Interviewer: The target is a bAvd-like domain-containing protein from Campylobacterales: MNENYPIIVKSYSLSLWYIKKIEKLPKNHRYTLGEKIQHSLIELLMTLSDTIYSKDKANLLLRANQEIERLRLLTKLLKDLSILSSDNHRFIISALNEIGQMIGGWKKTLT

The starting binder is a nanobody, numbered sequentially along its chain: QVQLVESGGGLVQPGRSLRLSCAASGYILSIFPVAWYRQAPGKQRELVASIQSLGKTDYADSVKGRFTISRDNGKNTVYLQMNSLKPEDTAVYYCNVPLEDYWGQGTQVTVSS

Modelled complex:
């Protein structure tokens, strides 16, 4: 893993953990809510990775924040449906908040 | 684990062209950005060109209009087409991806009369 980009490392680790949880969801949620979560996790990881080499970092960081908010909402929905435990919800939200703080810090270096 | 191998360098006269290749093992090239860097003797590595996961490209001002980065996902390979080469382009060229901090041997490009 590339330790020079801790935001990529954290996003990859969350994605790996969360996708494994999605694989264990009941079928009626796995291919609906689970698929949307997996899509957002992959989009977040791809968008953050693209930011490293991009000249237009501000636009990509805005898109990454949008994926963070989508993931927060979908994660809350899983918790409210009693599909996701309170402990798992807390873990995911803490990781998303940390990534969000890293996005904010990165944005500040652009001004 | 991703491994990247650069090839296609050589000695050419100014104004000529070269095509560099970056071959990868694994499937990272289909979903991650790839960048070409170069390093001249006694200088820092500099970003030359990049291609985003969905195909958007960026170039350093010094090469814009002369160099073209492209990707062939079927061959898991990224290319750098270098036209109108100048002595200032002389460097070792490397490809890189963000997930791995891997720097191979690179491929030497020398532009000299």
């Amino acid at each position: 893993m590339n330790e020079n980009y801790p935001i990529i490392v954290k996003s990859y680790s969350l994605s790996l953990w969360y996708i494994k949880k999605i694989e264990k969801l009941p079928k009626n949620h796995r291919y609906t809510l689970g698929e949307k979560i997996q899509h957002s996790l992959i989009e977040l990881l791809m968008t953050l990775s693209d930011t490293i080499y991009s000249k237009d970092k501000a636009n990509l960081l805005l898109r990454a924040n949008q994926e963070i908010e989508r993931l927060r909402l979908l994660t809350k929905l899983l918790k409210d449906l009693s599909i996701l435990s309170s402990d798992n919800h807390r873990f995911i939200i803490s990781a998303l908040n940390e990534i969000g703080q890293m996005i904010g810090g990165w944005k500040k270096t652009l001004t | 684990q991703v491994q990247l191998v650069e090839s296609g360098g050589g000695l050419v006269q100014p104004g000529r062209s070269l095509r560099l290749s970056c071959a990868a093992s694994g499937y990272i090239l289909s979903i991650f950005p790839v960048a070409w860097y170069r390093q001249a003797p006694g200088k820092q590595r500099e970003l030359v060109a990049s291609i985003q996961s969905l195909g958007k490209t960026d170039y350093a001002d010094s090469v814009k209009g002369r160099f073209t980065i492209s990707r062939d996902n079927g061959k898991n390979t990224v290319y750098l087409q270098m036209n109108s080469l100048k002595p200032e382009d002389t460097a070792v060229y490397y490809c890189n991806v963000p997930l791995e901090d891997y720097w191979g041997q690179g491929t030497q490009v020398t532009v000299s009369s």

Designer: All the structures and outcomes here are computed predictions rather than measurements.

Interviewer: Is the binder with S50->A/Q52->N/S53->M/Y59->W predicted to bind more tightly or more loosely than the starting design?

Designer: More loosely, with no reliable pose. In the starting CDR2, S53 hydrogen-bonds to target D50 through both backbone and side chain. Methionine has no hydroxyl, which may matter, but the edits also alter residues touching target D50, Y53 and K55.

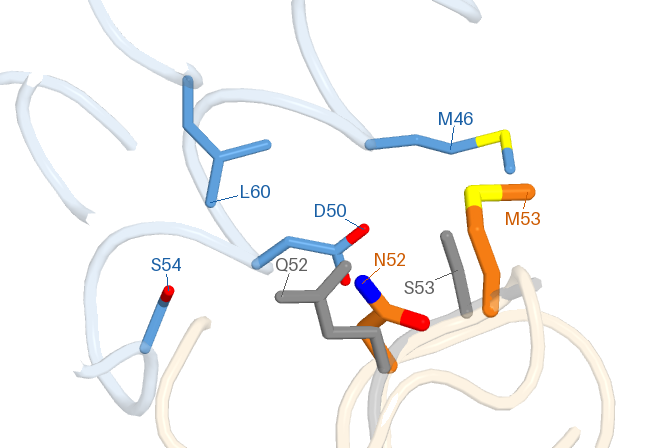
S53->M and Q52->N overlaid on the earlier pose near target M46 and D50, with old side chains gray, new ones orange and target residues blue. Each close-up shows one of several predicted models, with close polar atoms joined by dashes; the discussion ignores those that don't recur across predictions.

Interviewer: Would P33->L/Q52->N/D58->E/E100->M lose grip in the model?

Designer: Yes, its predicted grip loosens, and its placement is uncertain. P33 in CDR1 rests against target S49, D50 and Y53, where leucine may be too long. Lengthening binder D58 could also disturb its hydrogen bond to the backbone of target K55.

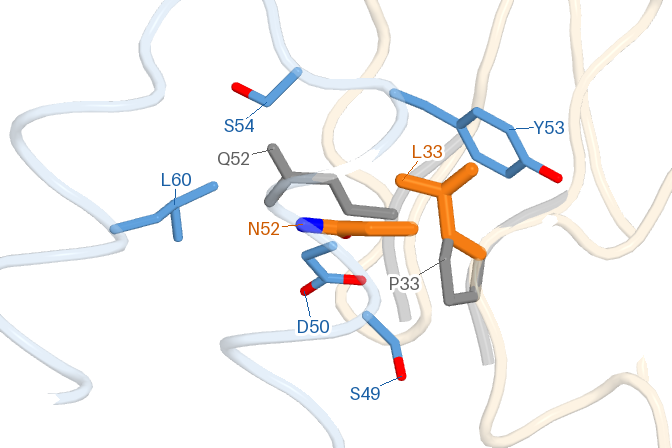
P33->L and Q52->N overlaid on the earlier pose near target S49, D50 and Y53.

Interviewer: Is I31->A/S53->G/N96->T/P98->R predicted to outperform the starting design?

Designer: No, it underperforms, without a dependable pose. P98 in CDR3 sits against target S49, I52 and Y53, a largely nonpolar spot that probably suits a compact ring better than a long, charged arginine. Binder S53 loses its hydroxyl too, so the cause is unclear.

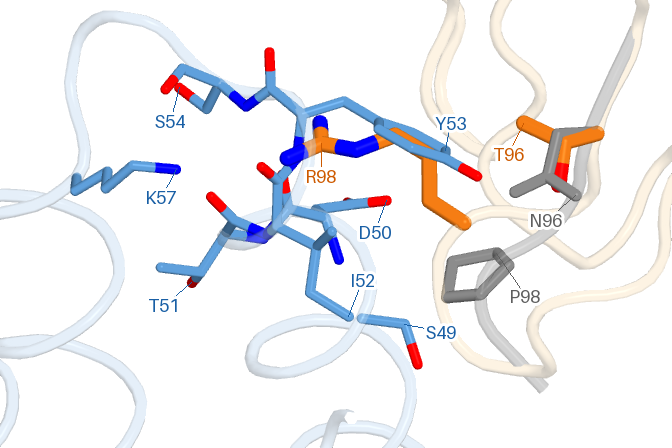
P98->R and N96->T overlaid on the earlier pose near target S49, I52 and Y53.

Interviewer: Might L54->V/N96->L/V97->K/D101->S be expected to bind more poorly?

Designer: No, it should bind better, and it becomes the best design so far. In CDR3, positions 96 and 97 give up their hydrogen bonds to target Y53, and position 101 leaves target N2. V54 in CDR2 only grazes target D50. These contacts don't explain the gain, but they suggest those hydrogen bonds are dispensable.

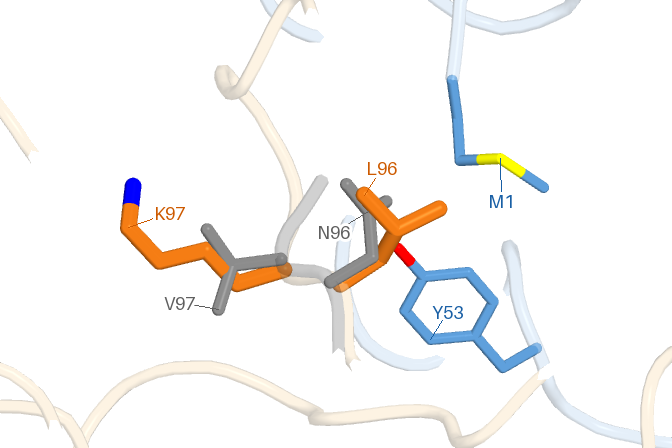
N96->L and V97->K beside target M1 and Y53.

Interviewer: Does A35->M/S53->I/Y59->D bind more tightly or more loosely than that new best, by prediction?

Designer: Far more loosely, and no clear pose emerges. The binder's small A35 lies against target Y53, so methionine may crowd the ring. Isoleucine at binder position 53 also cannot make serine's side-chain hydrogen bond to target D50.

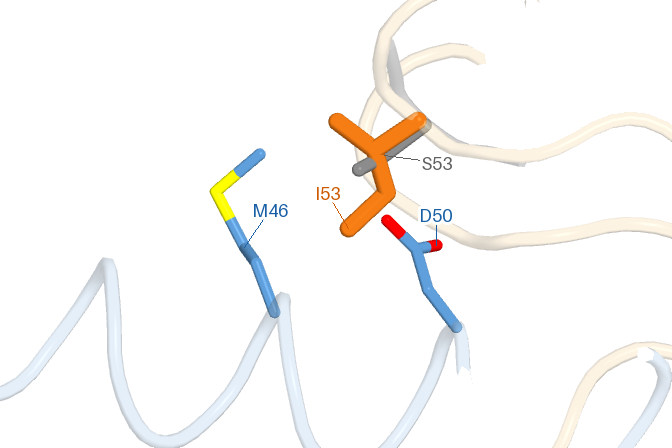
S53->I overlaid on the earlier pose near target M46 and D50.

Interviewer: Would S50->R/S53->E/K97->Y/P98->V lose its modelled grip?

Designer: Yes, badly, and the model cannot place it reliably. Binder S50 lies against target Y53 and hydrogen-bonds to its backbone, a spot where arginine may not fit. Glutamate at binder position 53 would face target D50, plausibly replacing a hydrogen bond with charge repulsion.

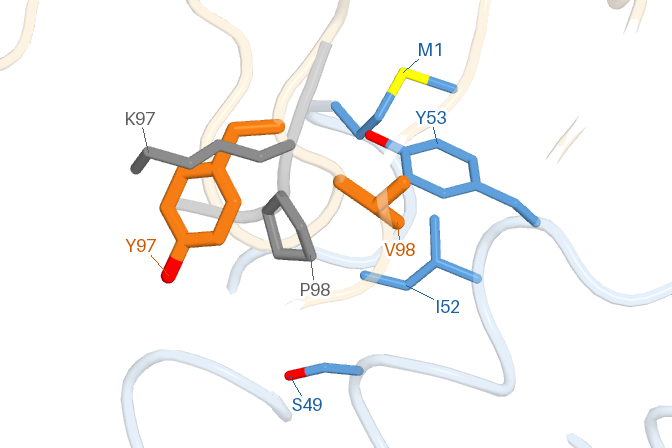
P98->V and K97->Y overlaid on the earlier pose near target S49, I52 and Y53.

Interviewer: Is P33->V predicted to outperform the best design so far?

Designer: Yes, by a large margin, and it carries forward. Unlike proline, valine has a backbone NH to donate, and V33 now makes a backbone hydrogen bond to target S49 while still packing against S49 and Y53. That likely anchors CDR1.

Elsewhere, binder I31 settles against target M46, framework Y37 hydrogen-bonds to target Y53, and framework L47 packs against that ring. Binder S50, Q52 and D58 lose hydrogen bonds to target Y53, S54 and K55 respectively, apparently an affordable trade.

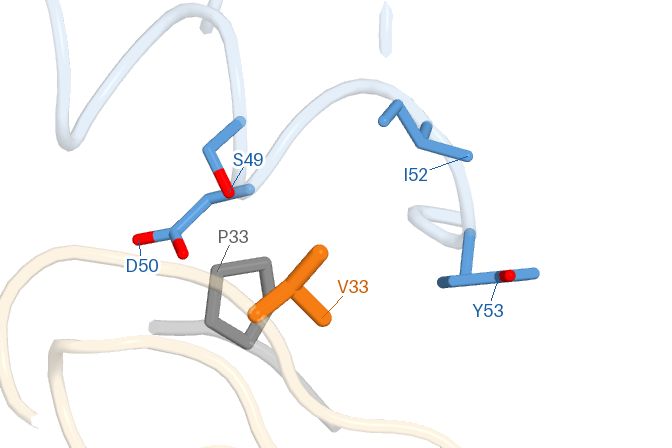
P33->V beside target S49, D50, I52 and Y53.

Interviewer: Should we expect poorer binding from I31->L/D58->N/S101->D?

Designer: Yes, much poorer binding is expected. Binder L31 still meets target M46, and position 101 still only brushes target M1 and N2. The clearest loss is in CDR2, where D58 forms a salt bridge with target K55 and neutral asparagine scarcely reaches it. That may contribute, despite new contacts from binder F32 and Q52, though no design isolates it.

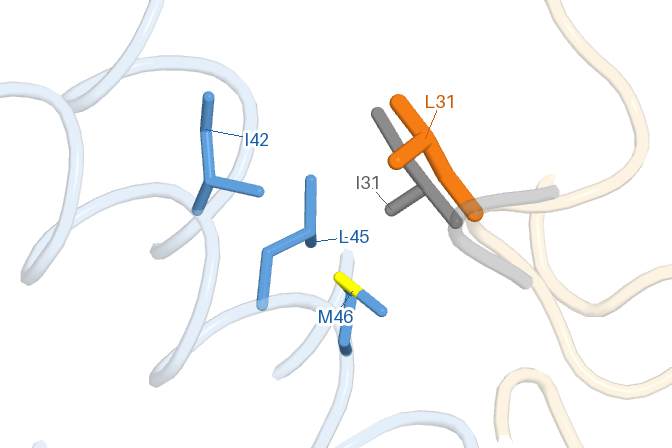
I31->L beside target I42, L45 and M46.

Interviewer: Is I31->D/S50->N/S53->G/E100->D predicted to bind more tightly or more loosely?

Designer: Much more loosely, with no trustworthy pose. Aspartate puts a charge where binder I31 meets the nonpolar M46 of the target. Glycine strips away the binder's S53 side chain, which touches M46 and hydrogen-bonds to target D50. Either could be costly.

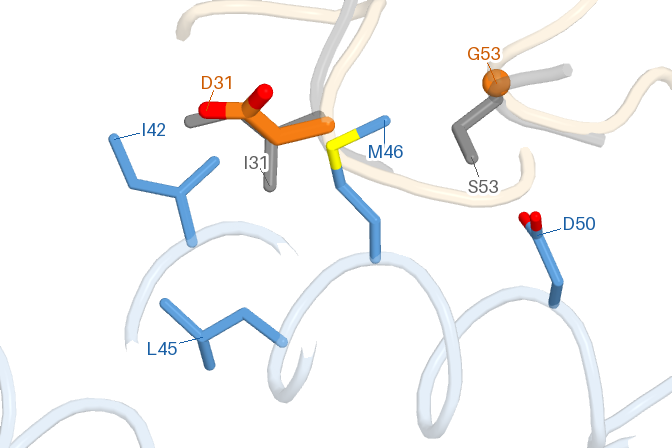
I31->D and S53->G overlaid on the earlier pose near target M46 and D50.

Interviewer: Would V33->F/Q52->H/S53->I/P98->Y lose grip?

Designer: Yes, its predicted grip loosens sharply, and the pose is unresolved. Binder V33 fits against target S49 and Y53, and binder P98 against target I8 and I52. Aromatic rings may overfill both places, while binder S53 again loses its hydroxyl.

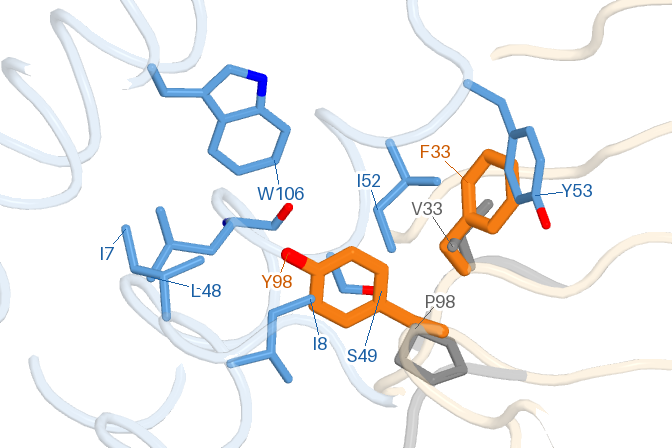
P98->Y and V33->F overlaid on the earlier pose near target I8, S49, I52 and Y53.

Interviewer: Does F32->Y outperform the best design so far in the predictions?

Designer: No, it falls far short, with no convincing pose. F32 in CDR1 packs against target Y12, and tyrosine adds only a hydroxyl. I infer that the site lacks room for that group or a partner to compensate for burying it.

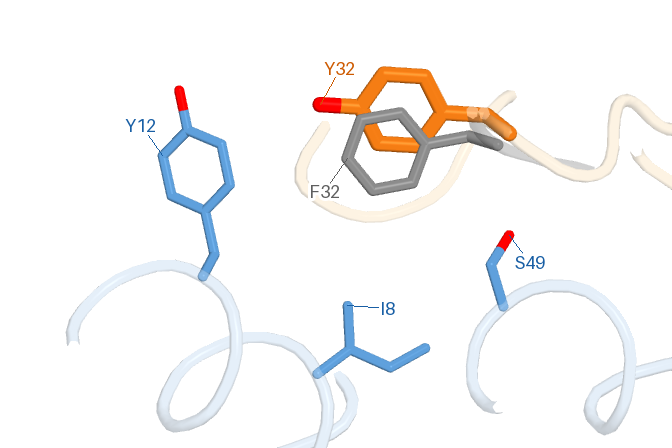
F32->Y beside target I8, Y12 and S49.

Interviewer: Might L99->M be expected to bind more poorly?

Designer: No, binding should be similar, so L99 stays. Both side chains reach from CDR3 to target I8, V9 and Y12, suggesting that this helical patch accepts either medium-sized hydrophobe. Binder I31 and F32 gain contact with target L45, while binder W103 leaves target N2.

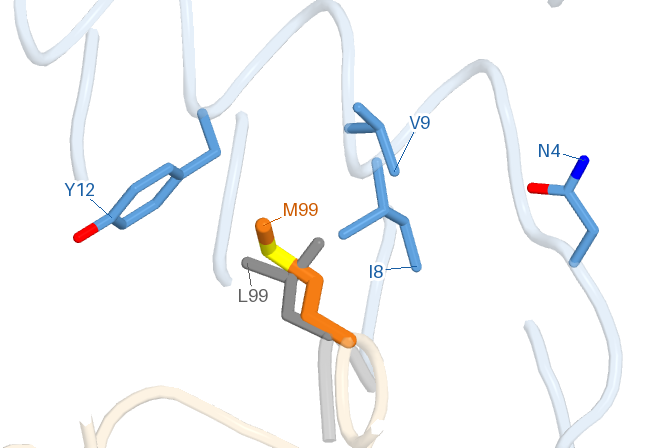
L99->M beside target I8, V9 and Y12.

Interviewer: Is the predicted binding of Y27->H/S101->V/Y102->T tighter or looser?

Designer: Tighter, making this the best design so far. In CDR3, S101 only skims target M1 and N2, whereas valine packs against target N4. Binder positions 27 and 102 give up faint contacts with target Y12 and N2. The added packing may help, but the three edits share the credit.

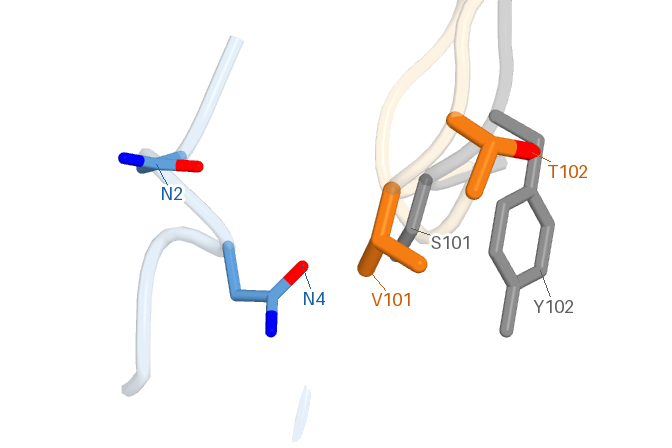
S101->V and Y102->T beside target N2 and N4.

Interviewer: Would F32->L/L99->F/V101->G lose grip in the model?

Designer: Yes, its predicted grip weakens greatly, leaving its position in doubt. Binder F32 and L99 both meet target Y12, and swapping them keeps the hydrophobicity but changes the shape, which probably matters here. Glycine also removes the side chain that reaches target N4.

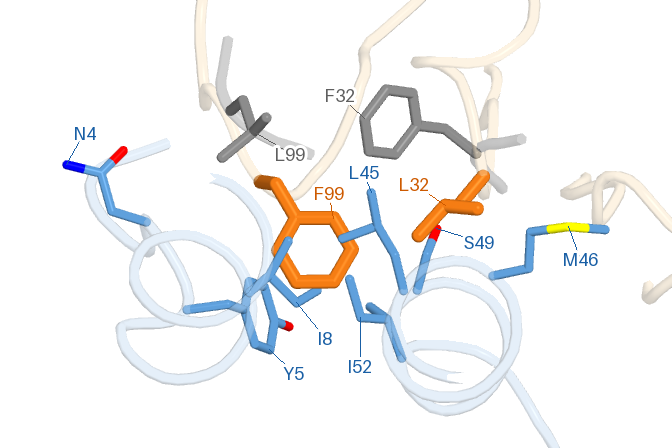
L99->F and F32->L overlaid on the earlier pose near target I8, L45 and I52.

Interviewer: Is S50->Y/Q52->L/E100->F predicted to outperform the best design so far?

Designer: No, it underperforms heavily. Binder Y50 keeps contact with target Y53 and adds a hydrogen bond to its backbone, L52 still meets target D50, and F100 grazes target N4. But binder V33, Y37 and D58 lose their packing against target I52, Y53 and K55 respectively. The larger tyrosine may be propping the surfaces apart.

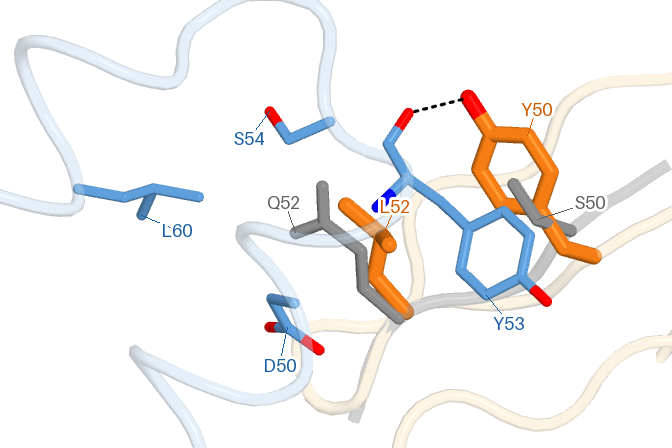
Q52->L and S50->Y beside target D50, Y53 and S54.

Interviewer: Is poorer binding expected from F32->L/V33->I/S50->V/D58->E?

Designer: Yes, far poorer, and no firm pose is found. Leucine removes the binder's ring at target Y12, positions 33 and 50 both grow beside target Y53, and position 58 lengthens beside target K55. Modest changes may add up in a close fit.

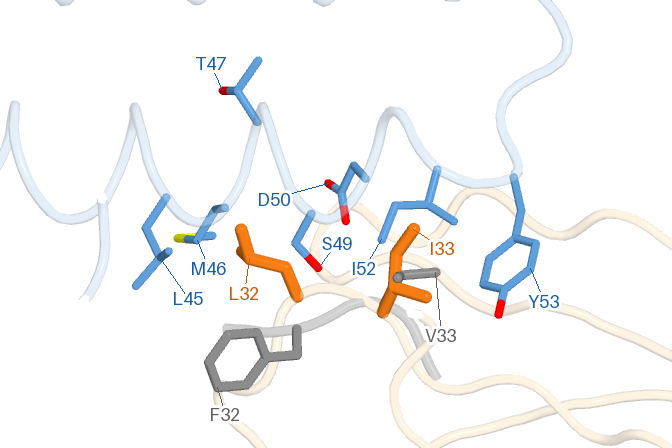
V33->I and F32->L overlaid on the earlier pose near target S49, I52 and Y53.

Interviewer: Does F32->E/V54->L/P98->G bind more tightly or more loosely, by prediction?

Designer: Far more loosely, without a credible pose. Glutamate puts a charge where the binder's phenyl ring meets target Y12. Glycine removes proline's packing against target I8 and I52 and may make CDR3 floppier. Binder V54 hardly touches the target, so it seems a less likely cause.

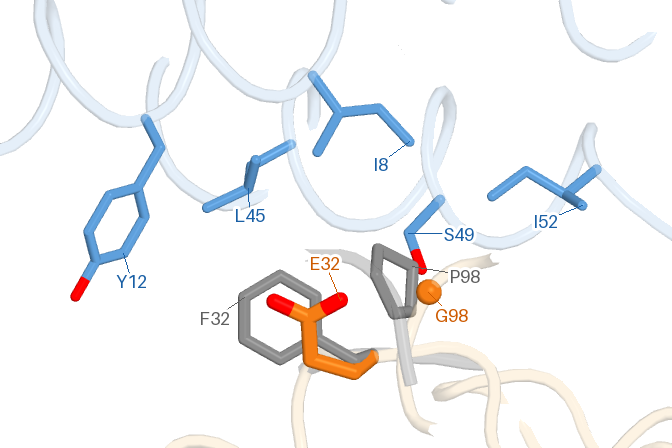
P98->G and F32->E overlaid on the earlier pose near target I8, Y12 and I52.

Interviewer: Which design is best overall?

Designer: The one carrying Y27->H/P33->V/L54->V/N96->L/V97->K/D101->V/Y102->T relative to the start. It is predicted to bind far better than the starting design, with a confidently modelled interface. Its sequence is: QVQLVESGGGLVQPGRSLRLSCAASGHILSIFVVAWYRQAPGKQRELVASIQSVGKTDYADSVKGRFTISRDNGKNTVYLQMNSLKPEDTAVYYCLKPLEVTWGQGTQVTVSS

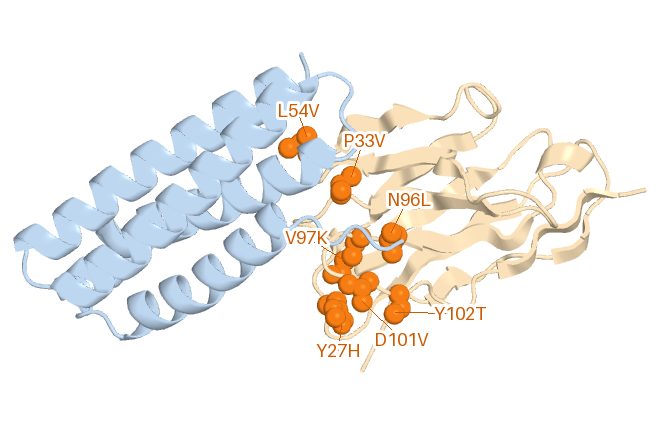
The final complex, with the target pale blue, the binder pale orange and side chains that differ from the start as orange spheres.

Interviewer: What does this target want from a binder?

Designer: The predictions favor a close fit around target Y53, with small side chains at binder positions 35 and 50, framework Y37 and L47 alongside, and a compact valine at 33 whose backbone can bond to target S49. They also favor nonpolar cover for the helices: binder I31 on target M46, F32 on Y12, P98 on I8 and I52, and leucine or methionine at 99 on I8, V9 and Y12. Among the polar contacts, the best design keeps binder Q52 and the S53 hydroxyl at target D50, and binder D58 beside target K55.

The clearest lessons come from single edits: prefer valine to proline at binder position 33, and avoid tyrosine at 32. More tentatively, since those edits come in groups, the predictions disfavor extra bulk around target Y53, charges on the nonpolar patches, and replacing binder S53 or P98.